The target is a cyclic nucleotide-binding domain-containing protein from Nitrospinota.

Target sequence: MKKQYFKRGTKIIEEGTLSDCAYIIESGSVKVSKTTVNGEEQIISILQQNDIFGEMGMIDSLPRSANVVALEDCTVTVMTQDIFNSLSKHNPTALIPILKVLAKRLRKALEIIEGFENGKSSLA

Starting nanobody, numbered sequentially along its chain: EVQLQASGGGLVQAGGSLRLSCAASRSIANIYFLGWYRQAPGKQRELVASIIGRDSLYYPDSVKGRFAISRDNAENTVYLQMNSLKPEDTAVYYCNTQYFLRGNFWGQGTQVTVSS

Folding the sequences together gives this model.
């Protein structure tokens, strides 16, 4: 798999654009955010070494679901659709770490959602 | 509308410590993002510490091991403990809170100056 470098401040992924690869962080950090209807940035998560991003659109063939911006100078490994398909056919065990990362991320997102619903009820 | 009041800045010699405080006008218990940013003259604003959700912490390499973010939900206050300060840490420091789908709020800055 190819390595790529992103300078701090680079928008690596723009929400709504075509999705053709995922990235695994080797060094550095990125922020994952969405733009609200009011045009404000909402930070969803911050990802660091060994995290993956951009995987959802590569897996489900939908557009990029969030913006991703380098918070520090980053080195990443690029996983293309072709590489993903080859691994799933020839070495599916190599995909298990990715599944674990996605499961952990989903659990974190559910915690955030639960916190908002509880806080919303408390503030009412 | 959430109002944020940052304080605790000042002049400190290299190697010293400061603790910044950010008092919120409303409860922070249910805020999903709490962060500290800094901005030196002529530079872009930089995230130096954050809490996402319950306990997901982030620090860039430039401050990791020296800075610590924490929260006191009872006092509606976010803290930034800054140790082993360097002249490069000189900046105006800002606190930020984000309510998912409801808004993004910034405090007024507090100046931190680290002399050699």
């Amino acid at each position: 798999m190819k390595k790529q470098y992103f300078k701090r401040g680079t928008k690596i992924i723009e929400e709504g654009t075509l999705s053709d690869c995922a990235y695994i962080i080797e060094s550095g950090s990125v922020k994952v955010s969405k733009t609200t209807v009011n045009g404000e940035e909402q930070i969803i998560s911050i990802l660091q070494q060994n995290d993956i991003f951009g995987e959802m659109g590569m897996i489900d063939s939908l557009p990029r679901s969030a913006n991703v911006v380098a918070l520090e100078d980053c080195t990443v490994t690029v996983m293309t659709q072709d590489i993903f398909n080859s691994l799933s056919k020839h070495n599916p065990t190599a995909l298990i770490p990715i599944l674990k990362v996605l499961a952990k991320r989903l659990r974190k997102a559910l915690e955030i959602i639960e916190g908002f619903e509880n806080g919303k009820s408390s503030l009412a | 509308e959430v109002q944020l009041q940052a304080s605790g800045g000042g002049l400190v010699q290299a190697g010293g410590s400061l603790r910044l405080s950010c008092a919120a006008s409303r409860s922070i218990a249910n805020i999903y993002f709490l962060g500290w940013y800094r901005q030196a003259p002529g530079k872009q604003r930089e995230l130096v510490a954050s809490i996402i959700g319950r306990d997901s912490l982030y620090y860039p390499d430039s401050v990791k091991g020296r800075f610590a973010i924490s929260r006191d939900n009872a006092e509606n206050t976010v803290y930034l403990q800054m140790n082993s300060l360097k002249p490069e840490d000189t900046a105006v420091y800002y606190c930020n809170t984000q309510y998912f789908l409801r808004g993004n709020f910034w405090g007024q800055g507090t100046q931190v100056t680290v002399s050699s």

All structures and binding changes here come from a computational model judging predicted interfaces, and none is measured.

## Variant 1: I52N

Is I52N tolerated without loss of predicted affinity?

Prediction: No, affinity is lost. The binder's Ile52, in CDR2, rests against Ser45 and Ile46 on a target strand. With asparagine there, the model cannot place the binder reliably. A polar amide is probably a poor substitute for that nonpolar contact. The starting design remains the current lead.

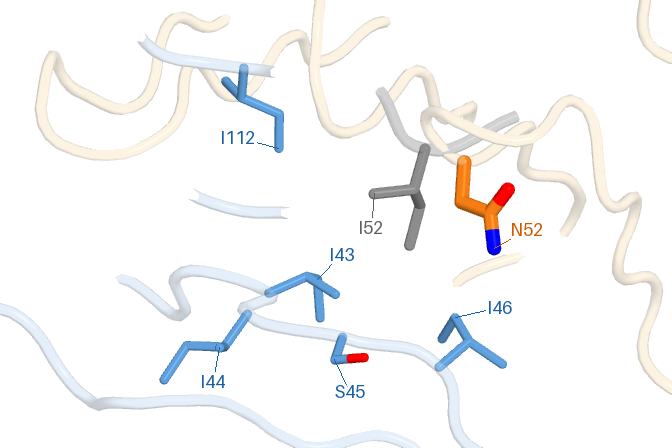
I52N, with the old side chain in gray, the new in orange, and target residues including Ser45 and Ile46 in blue. Throughout, dashed lines are the polar contacts of just the one model drawn; some don't hold up in repeat predictions, and the text doesn't count them.

## Variant 2: F33D/Y99R/G103L

True or false: relative to the current lead, F33D/Y99R/G103L would favor modelled binding.

Prediction: False; it would disfavor binding, and the variant is dropped. In the lead, CDR1's Phe33 lies against target Ile43, while in CDR3 Tyr99 grazes target Gln42 and Gly103 hydrogen-bonds to it through the backbone. The variant has no dependable pose. A charge beside a hydrophobic residue could be costly, as could losing glycine's flexibility, but no edit is tested alone.

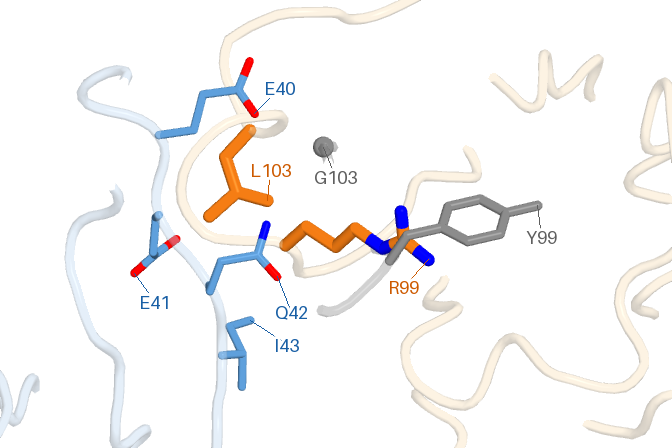
Y99R and G103L, overlaid on the lead's pose near target Glu40, Glu41, Gln42 and Ile43.

## Variant 3: I52L

Does I52L make this nanobody a weaker predicted binder?

Prediction: No, a stronger one, and it becomes the current lead. Leu52 keeps the contact with target Ser45 but not Ile46. Elsewhere, the binder's framework Leu47 gains contact with target Leu71, and its Tyr32 stops packing against target Ile43. Leucine stays hydrophobic while branching farther from the backbone, which may let the binder settle differently, though the contacts do not clearly explain the gain.

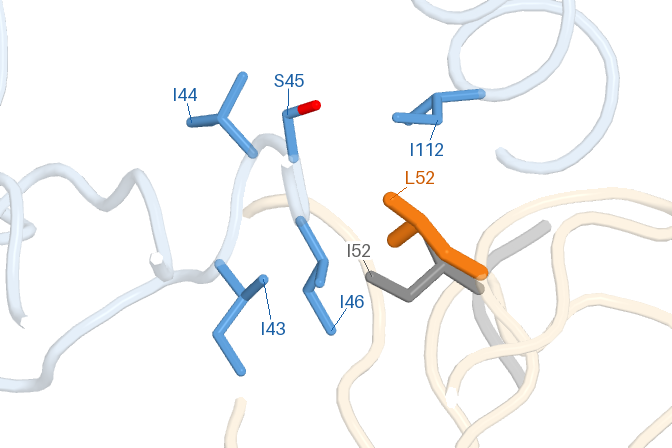
I52L beside target Ile43, Ile44, Ser45, Ile46 and Ile112.

## Variant 4: R26K/S56G

Is the expected effect of R26K/S56G on binding an increase, a decrease, or no change?

Prediction: Essentially no change, so the current lead stands. CDR1's Arg26 only brushes target Leu123, and CDR2's Ser56 hydrogen-bonds to target Lys108. Neither replacement holds a lasting contact, which suggests that both interactions are dispensable.

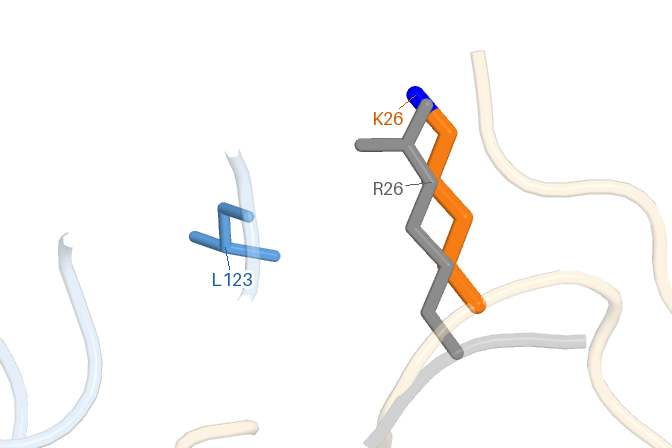
R26K near target Leu123.

## Variant 5: S56D/F100L/L101N

If S56D/F100L/L101N were the only difference from the current lead, would predicted binding remain the same?

Prediction: No, it would increase, and all three edits are carried forward. The binder's Asp56 turns the hydrogen bond with target Lys108 into a salt bridge. In CDR3, Phe100 contacts target Ile112 and Phe116, whereas Leu100 keeps only Phe116, and Asn101 gives up Leu101's faint touch on target Gln42. The charge pair is a plausible source of the gain, but the credit belongs to the set.

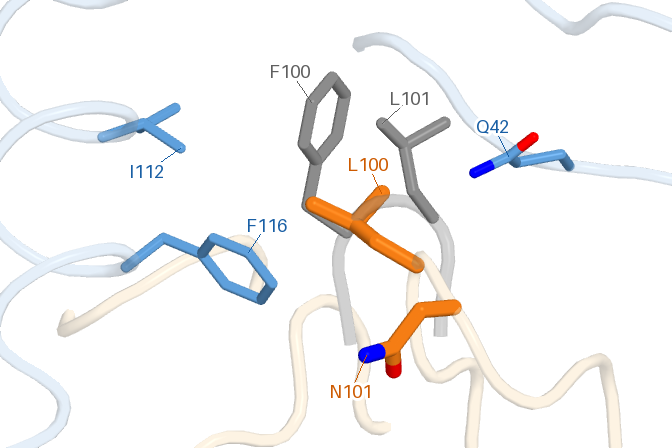
F100L and L101N near target Gln42, Ile112 and Phe116.

## Variant 6: N30T/N104L

Does N30T/N104L raise, lower, or preserve modelled binding?

Prediction: It lowers it sharply, and neither edit is kept. In the lead, CDR1's Asn30 sits against target Gly119, while CDR3's Asn104 contacts target Glu40 and hydrogen-bonds to the backbone of Glu41. No convincing complex emerges for the variant. Leucine's side chain cannot form that hydrogen bond, which may matter, although Thr30 could also contribute.

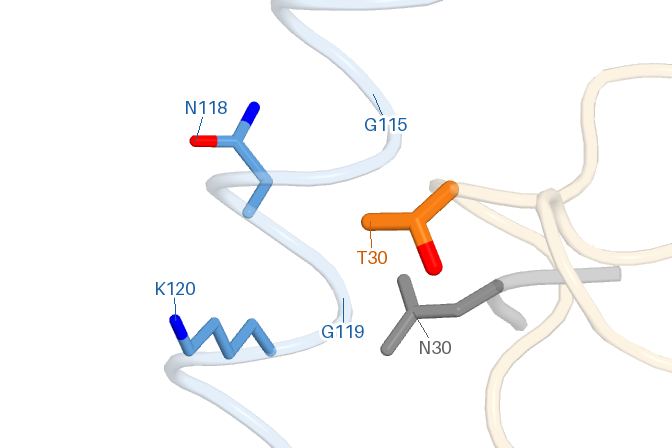
N30T near target Gly115, Asn118, Gly119 and Lys120.

## Variant 7: L52Y/Q98F/L100S

Can the binder take L52Y/Q98F/L100S without losing predicted affinity?

Prediction: No, it loses a great deal, and the current lead is retained. The lead's Leu52 meets target Ser45 and its Leu100 meets target Phe116. CDR3's Gln98 both lies against target Ile43 and hydrogen-bonds to its backbone. The variant's placement is uncertain. Crowding by two new rings, loss of the amide and a shrunken hydrophobic contact are all possible causes.

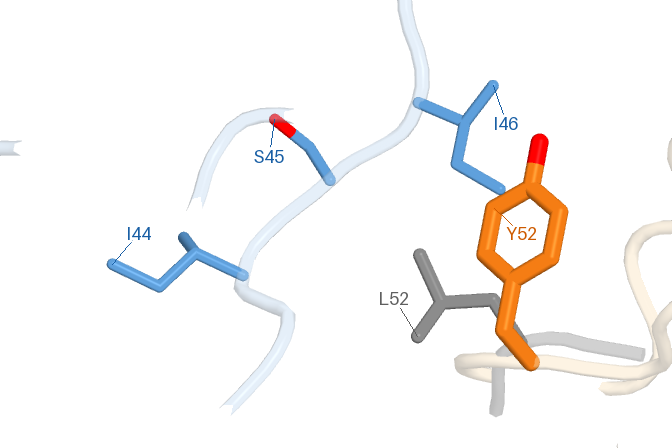
L52Y, superimposed on the lead's pose beside target Ile44, Ser45 and Ile46.

## Variant 8: R54H/Y58I

True or false: R54H/Y58I would improve on the current lead's computed binding.

Prediction: False; binding would be far weaker, so the pair is discarded. In CDR2, Arg54 has no persistent partner, but Tyr58 hydrogen-bonds to target Ser29 and Glu72 and nestles against Ser29, Ile46, Gln48 and Leu71. The model finds no trustworthy pose after the edits. Isoleucine lacks both ring and hydroxyl, making Y58I the likelier cause.

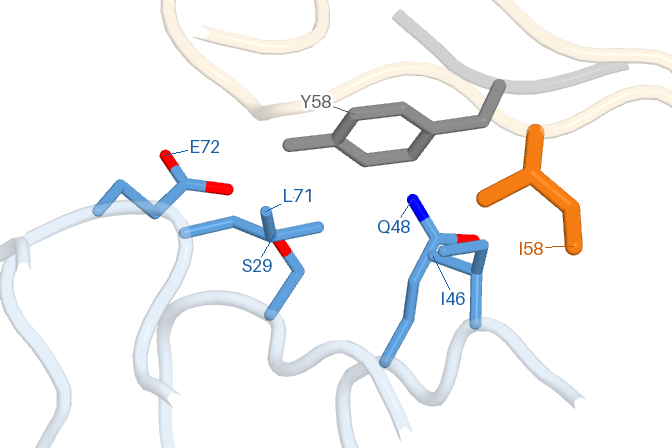
Y58I among target Ser29, Ile46, Gln48, Leu71 and Glu72.

## Variant 9: Y32M/Y58T/L100Y

Does Y32M/Y58T/L100Y weaken predicted binding?

Prediction: Yes, severely, and the current lead is unchanged. In the lead, CDR1's Tyr32 hydrogen-bonds to the backbone of target Ile44 and leans on Ile112. The variant also alters the binder's Tyr58 and Leu100, the latter a partner of target Phe116, and it cannot be docked with confidence. Methionine has no hydroxyl, and threonine's probably cannot reach as far as tyrosine's, but the effects are not separable.

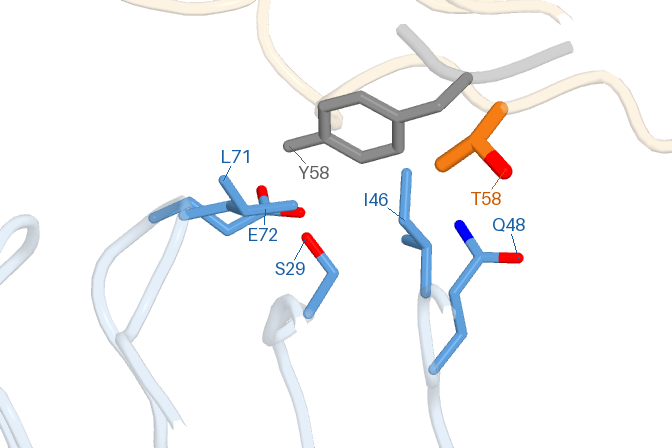
Y58T facing target Ser29, Ile46, Gln48, Leu71 and Glu72.

## Variant 10: N30R

How should N30R's effect on modelled binding be classified: increased, decreased, or unchanged?

Prediction: About unchanged, and the edit is not adopted. The binder's Asn30 rests on target Gly119, while Arg30 only skims Gly115 and Gly119. Binder Tyr32 gains a hydrogen bond to the backbone of target Ile43, and the backbone of binder Tyr99 gains one to target Gln42. These may offset the looser contact, or position 30 may simply matter little.

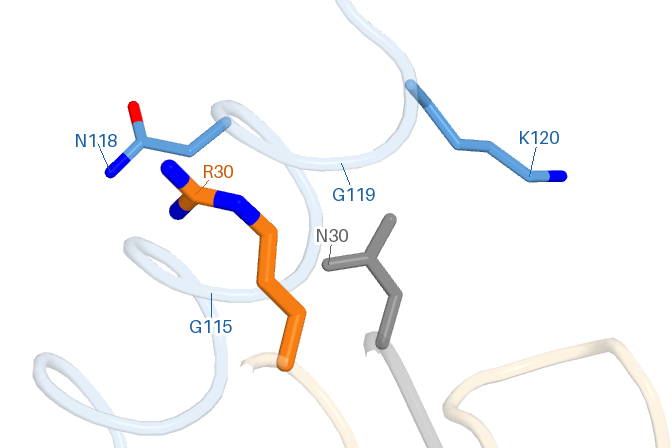
N30R beside target Gly115, Asn118, Gly119 and Lys120.

## Variant 11: I31Y/Y99R/N101R

With only I31Y/Y99R/N101R separating it from the current lead, would a design be expected to bind equally well?

Prediction: No, it would bind better, and it takes over as the lead. None of the three old residues has a stable contact. Now CDR3's Arg101 forms a salt bridge with target Glu117 and a backbone hydrogen bond to Gln42. Binder Arg99 lightly touches target Gln42 and Asn118, and CDR1's Tyr31 grazes target Phe116.

The binder's Tyr32 also gains packing against target Ile43 and Phe116, plus a hydrogen bond to the Ile43 backbone. Pairing arginine with glutamate plausibly helps, though no edit is isolated. Y99R also appears in variant 2, so it is not harmful in every setting.

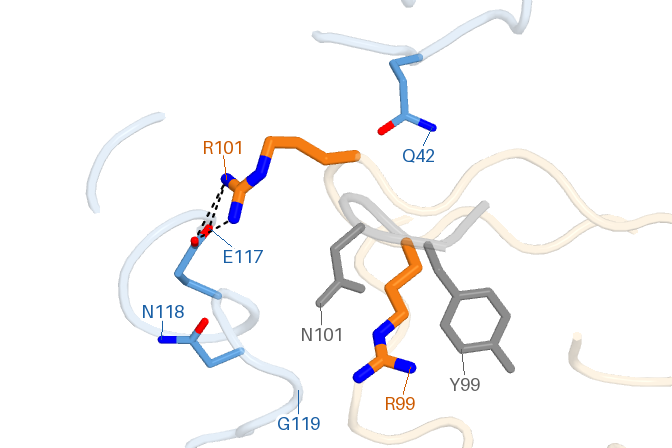
N101R and Y99R near target Gln42, Glu117, Asn118 and Gly119.

## Variant 12: Y58S

Does Y58S raise predicted binding, lower it, or preserve it?

Prediction: It lowers it greatly, so Tyr58 stays. The binder's Ser58 keeps only the contact with target Ile46, losing Ser29, Gln48, Leu71 and Glu72. In the framework, Pro60 comes away from target Glu72, and a new salt bridge from binder Glu46 to target Arg8 does not make up the loss. This single edit suggests that a hydroxyl is not enough without the ring that fills the site and positions it.

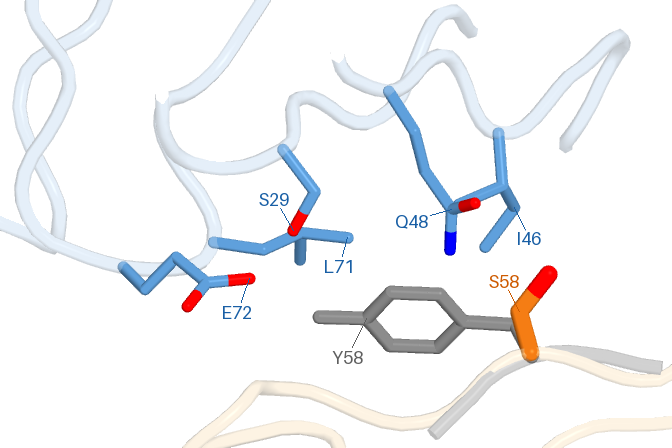
Y58S with target Ser29, Ile46, Gln48, Leu71 and Glu72.

## Variant 13: L100N

Is predicted affinity maintained after L100N?

Prediction: No, it falls, and leucine is retained. In the current lead, Leu100 lies against target Ile112 and Phe116. Asn100 keeps Phe116 and adds a backbone hydrogen bond to target Gln42, but loses Ile112. Binder Tyr32 and Leu52 also lose packing against target Ile43 and Ile112, respectively. Nonpolar contact with the target's helix appears to be worth more than the added bond.

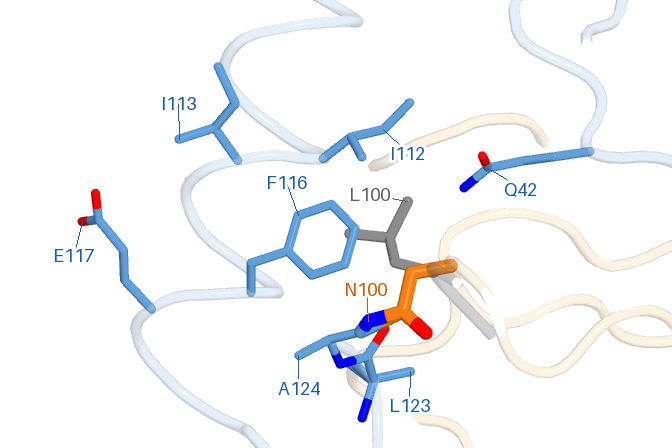
L100N near target Gln42, Ile112, Ile113, Phe116 and Glu117.

## Variant 14: A29N/S50I

True or false: compared with the current lead, A29N/S50I would favor computed binding.

Prediction: False; it would strongly disfavor binding, and the lead holds. CDR1's Ala29 just reaches target Phe116 and Ser121, and CDR2's Ser50 just reaches target Ile46. The variant yields no reliable binding arrangement. Such slight contacts do not explain the loss, though a larger side chain might crowd the interface or the binder itself.

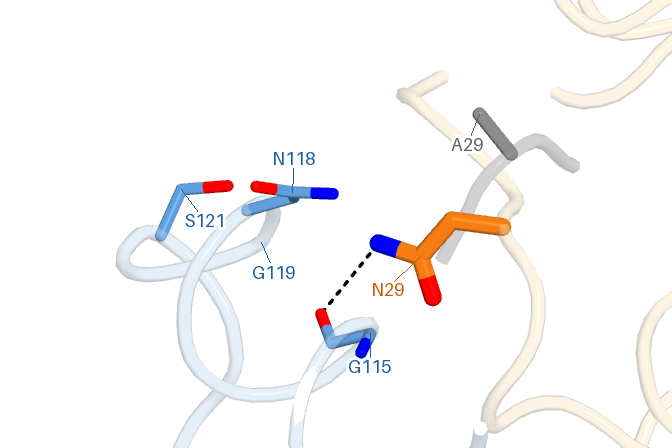
A29N near target Gly115, Asn118, Gly119 and Ser121.

## Variant 15: A29S/Y31K

Does A29S/Y31K leave the nanobody a weaker binder in the model?

Prediction: No, a stronger one, and this is the new current lead. The binder's Ser29 keeps alanine's light contacts with target Phe116 and Ser121 and adds one with Lys120. Binder Lys31, like the tyrosine before it, only brushes target Phe116. Polar side chains may suit this edge of the interface, but the contacts leave the gain largely unexplained.

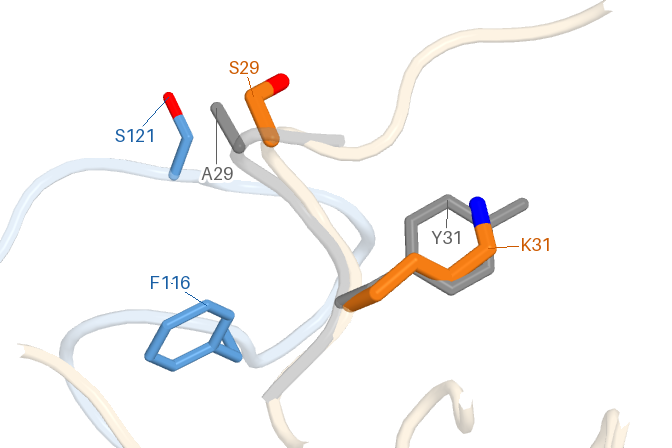
A29S and Y31K near target Phe116 and Ser121.

## Variant 16: R54E/Y58R

Is expected binding increased, decreased, or unchanged by R54E/Y58R?

Prediction: Greatly decreased, and both edits are left behind. The lead's Arg54 grazes target Glu111 and Phe116, while its Tyr58 keeps its network around target Ser29 and Glu72. The variant has no well-defined pose. Arginine probably cannot reproduce the ring's fit, in line with the other replacements of Tyr58, and Glu54 may also be repelled by target Glu111.

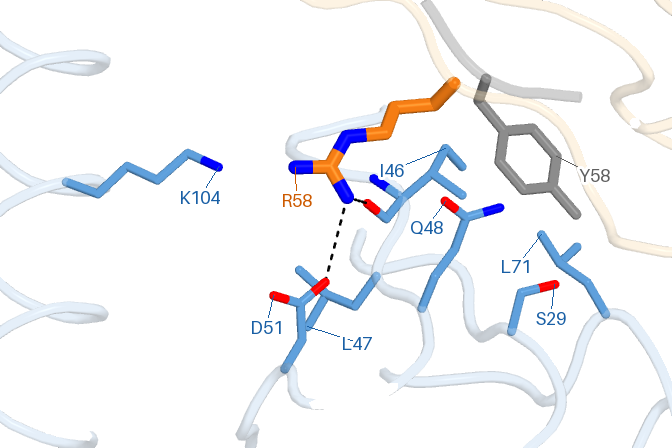
Y58R near target Ser29, Ile46, Gln48 and Leu71.

## Variant 17: Y32Q/S50K/G103Q

If Y32Q/S50K/G103Q alone were applied to the current lead, would predicted binding stay the same?

Prediction: No, it would drop steeply, and the variant is set aside. The lead's Tyr32 spans target Ile43, Ile112 and Phe116 and hydrogen-bonds to the Ile43 backbone. Its Ser50 sits at the edge of target Ile46, and Gly103's backbone bonds to target Glu40. The model cannot settle on a complex for the variant. Losing the ring and enlarging two small residues could each contribute.

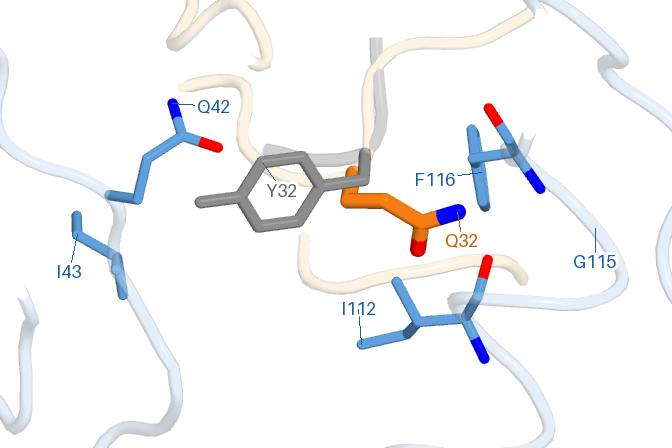
Y32Q, laid over the lead's pose among target Gln42, Ile43, Ile112 and Phe116.

## What the predictions favor

The best design overall is variant 15, which differs from the start by A29S/I31K/I52L/S56D/Y99R/F100L/L101R. It has a confidently modelled interface and far better predicted binding than the starting nanobody.

Final sequence: EVQLQASGGGLVQAGGSLRLSCAASRSISNKYFLGWYRQAPGKQRELVASILGRDDLYYPDSVKGRFAISRDNAENTVYLQMNSLKPEDTAVYYCNTQRLRRGNFWGQGTQVTVSS

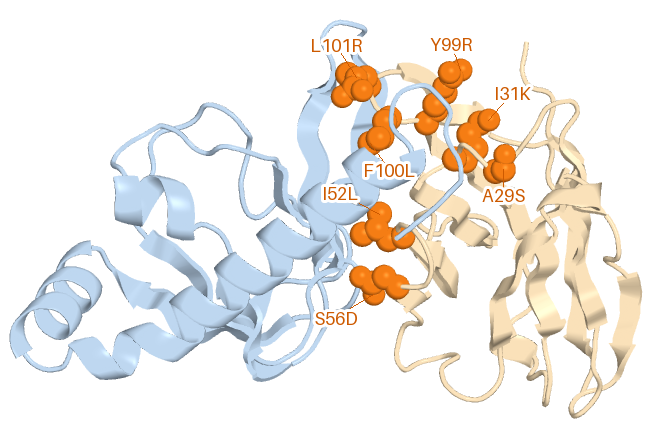
The whole final complex, with the target in pale blue, the binder in pale orange, and side chains that differ from the start as orange spheres.

The predictions most clearly favor tyrosine at binder position 58, with its ring against target Ile46, Gln48 and Leu71 and hydrogen bonds to Ser29 and Glu72. They also favor leucine at binder positions 52 and 100, covering target Ser45, Ile112 and Phe116.

Other preferences rest on combined edits and are less certain. Binder Tyr32 links the target's strand to its helix, and Phe33 and Gln98 cover target Ile43. CDR3 hydrogen-bonds along target Glu40 to Ile43, with Gly103 and Asn104 taking part. Complementary charges appear useful: binder Arg101 pairs with target Glu117, and binder Asp56 lies against target Lys108, although the final model shows packing there rather than a salt bridge.

On the binder, the predictions argue against replacing Tyr58 or putting asparagine at 52 or 100. More tentatively, they discourage removing the rings at 32 and 33 or enlarging Ser50 and Gly103.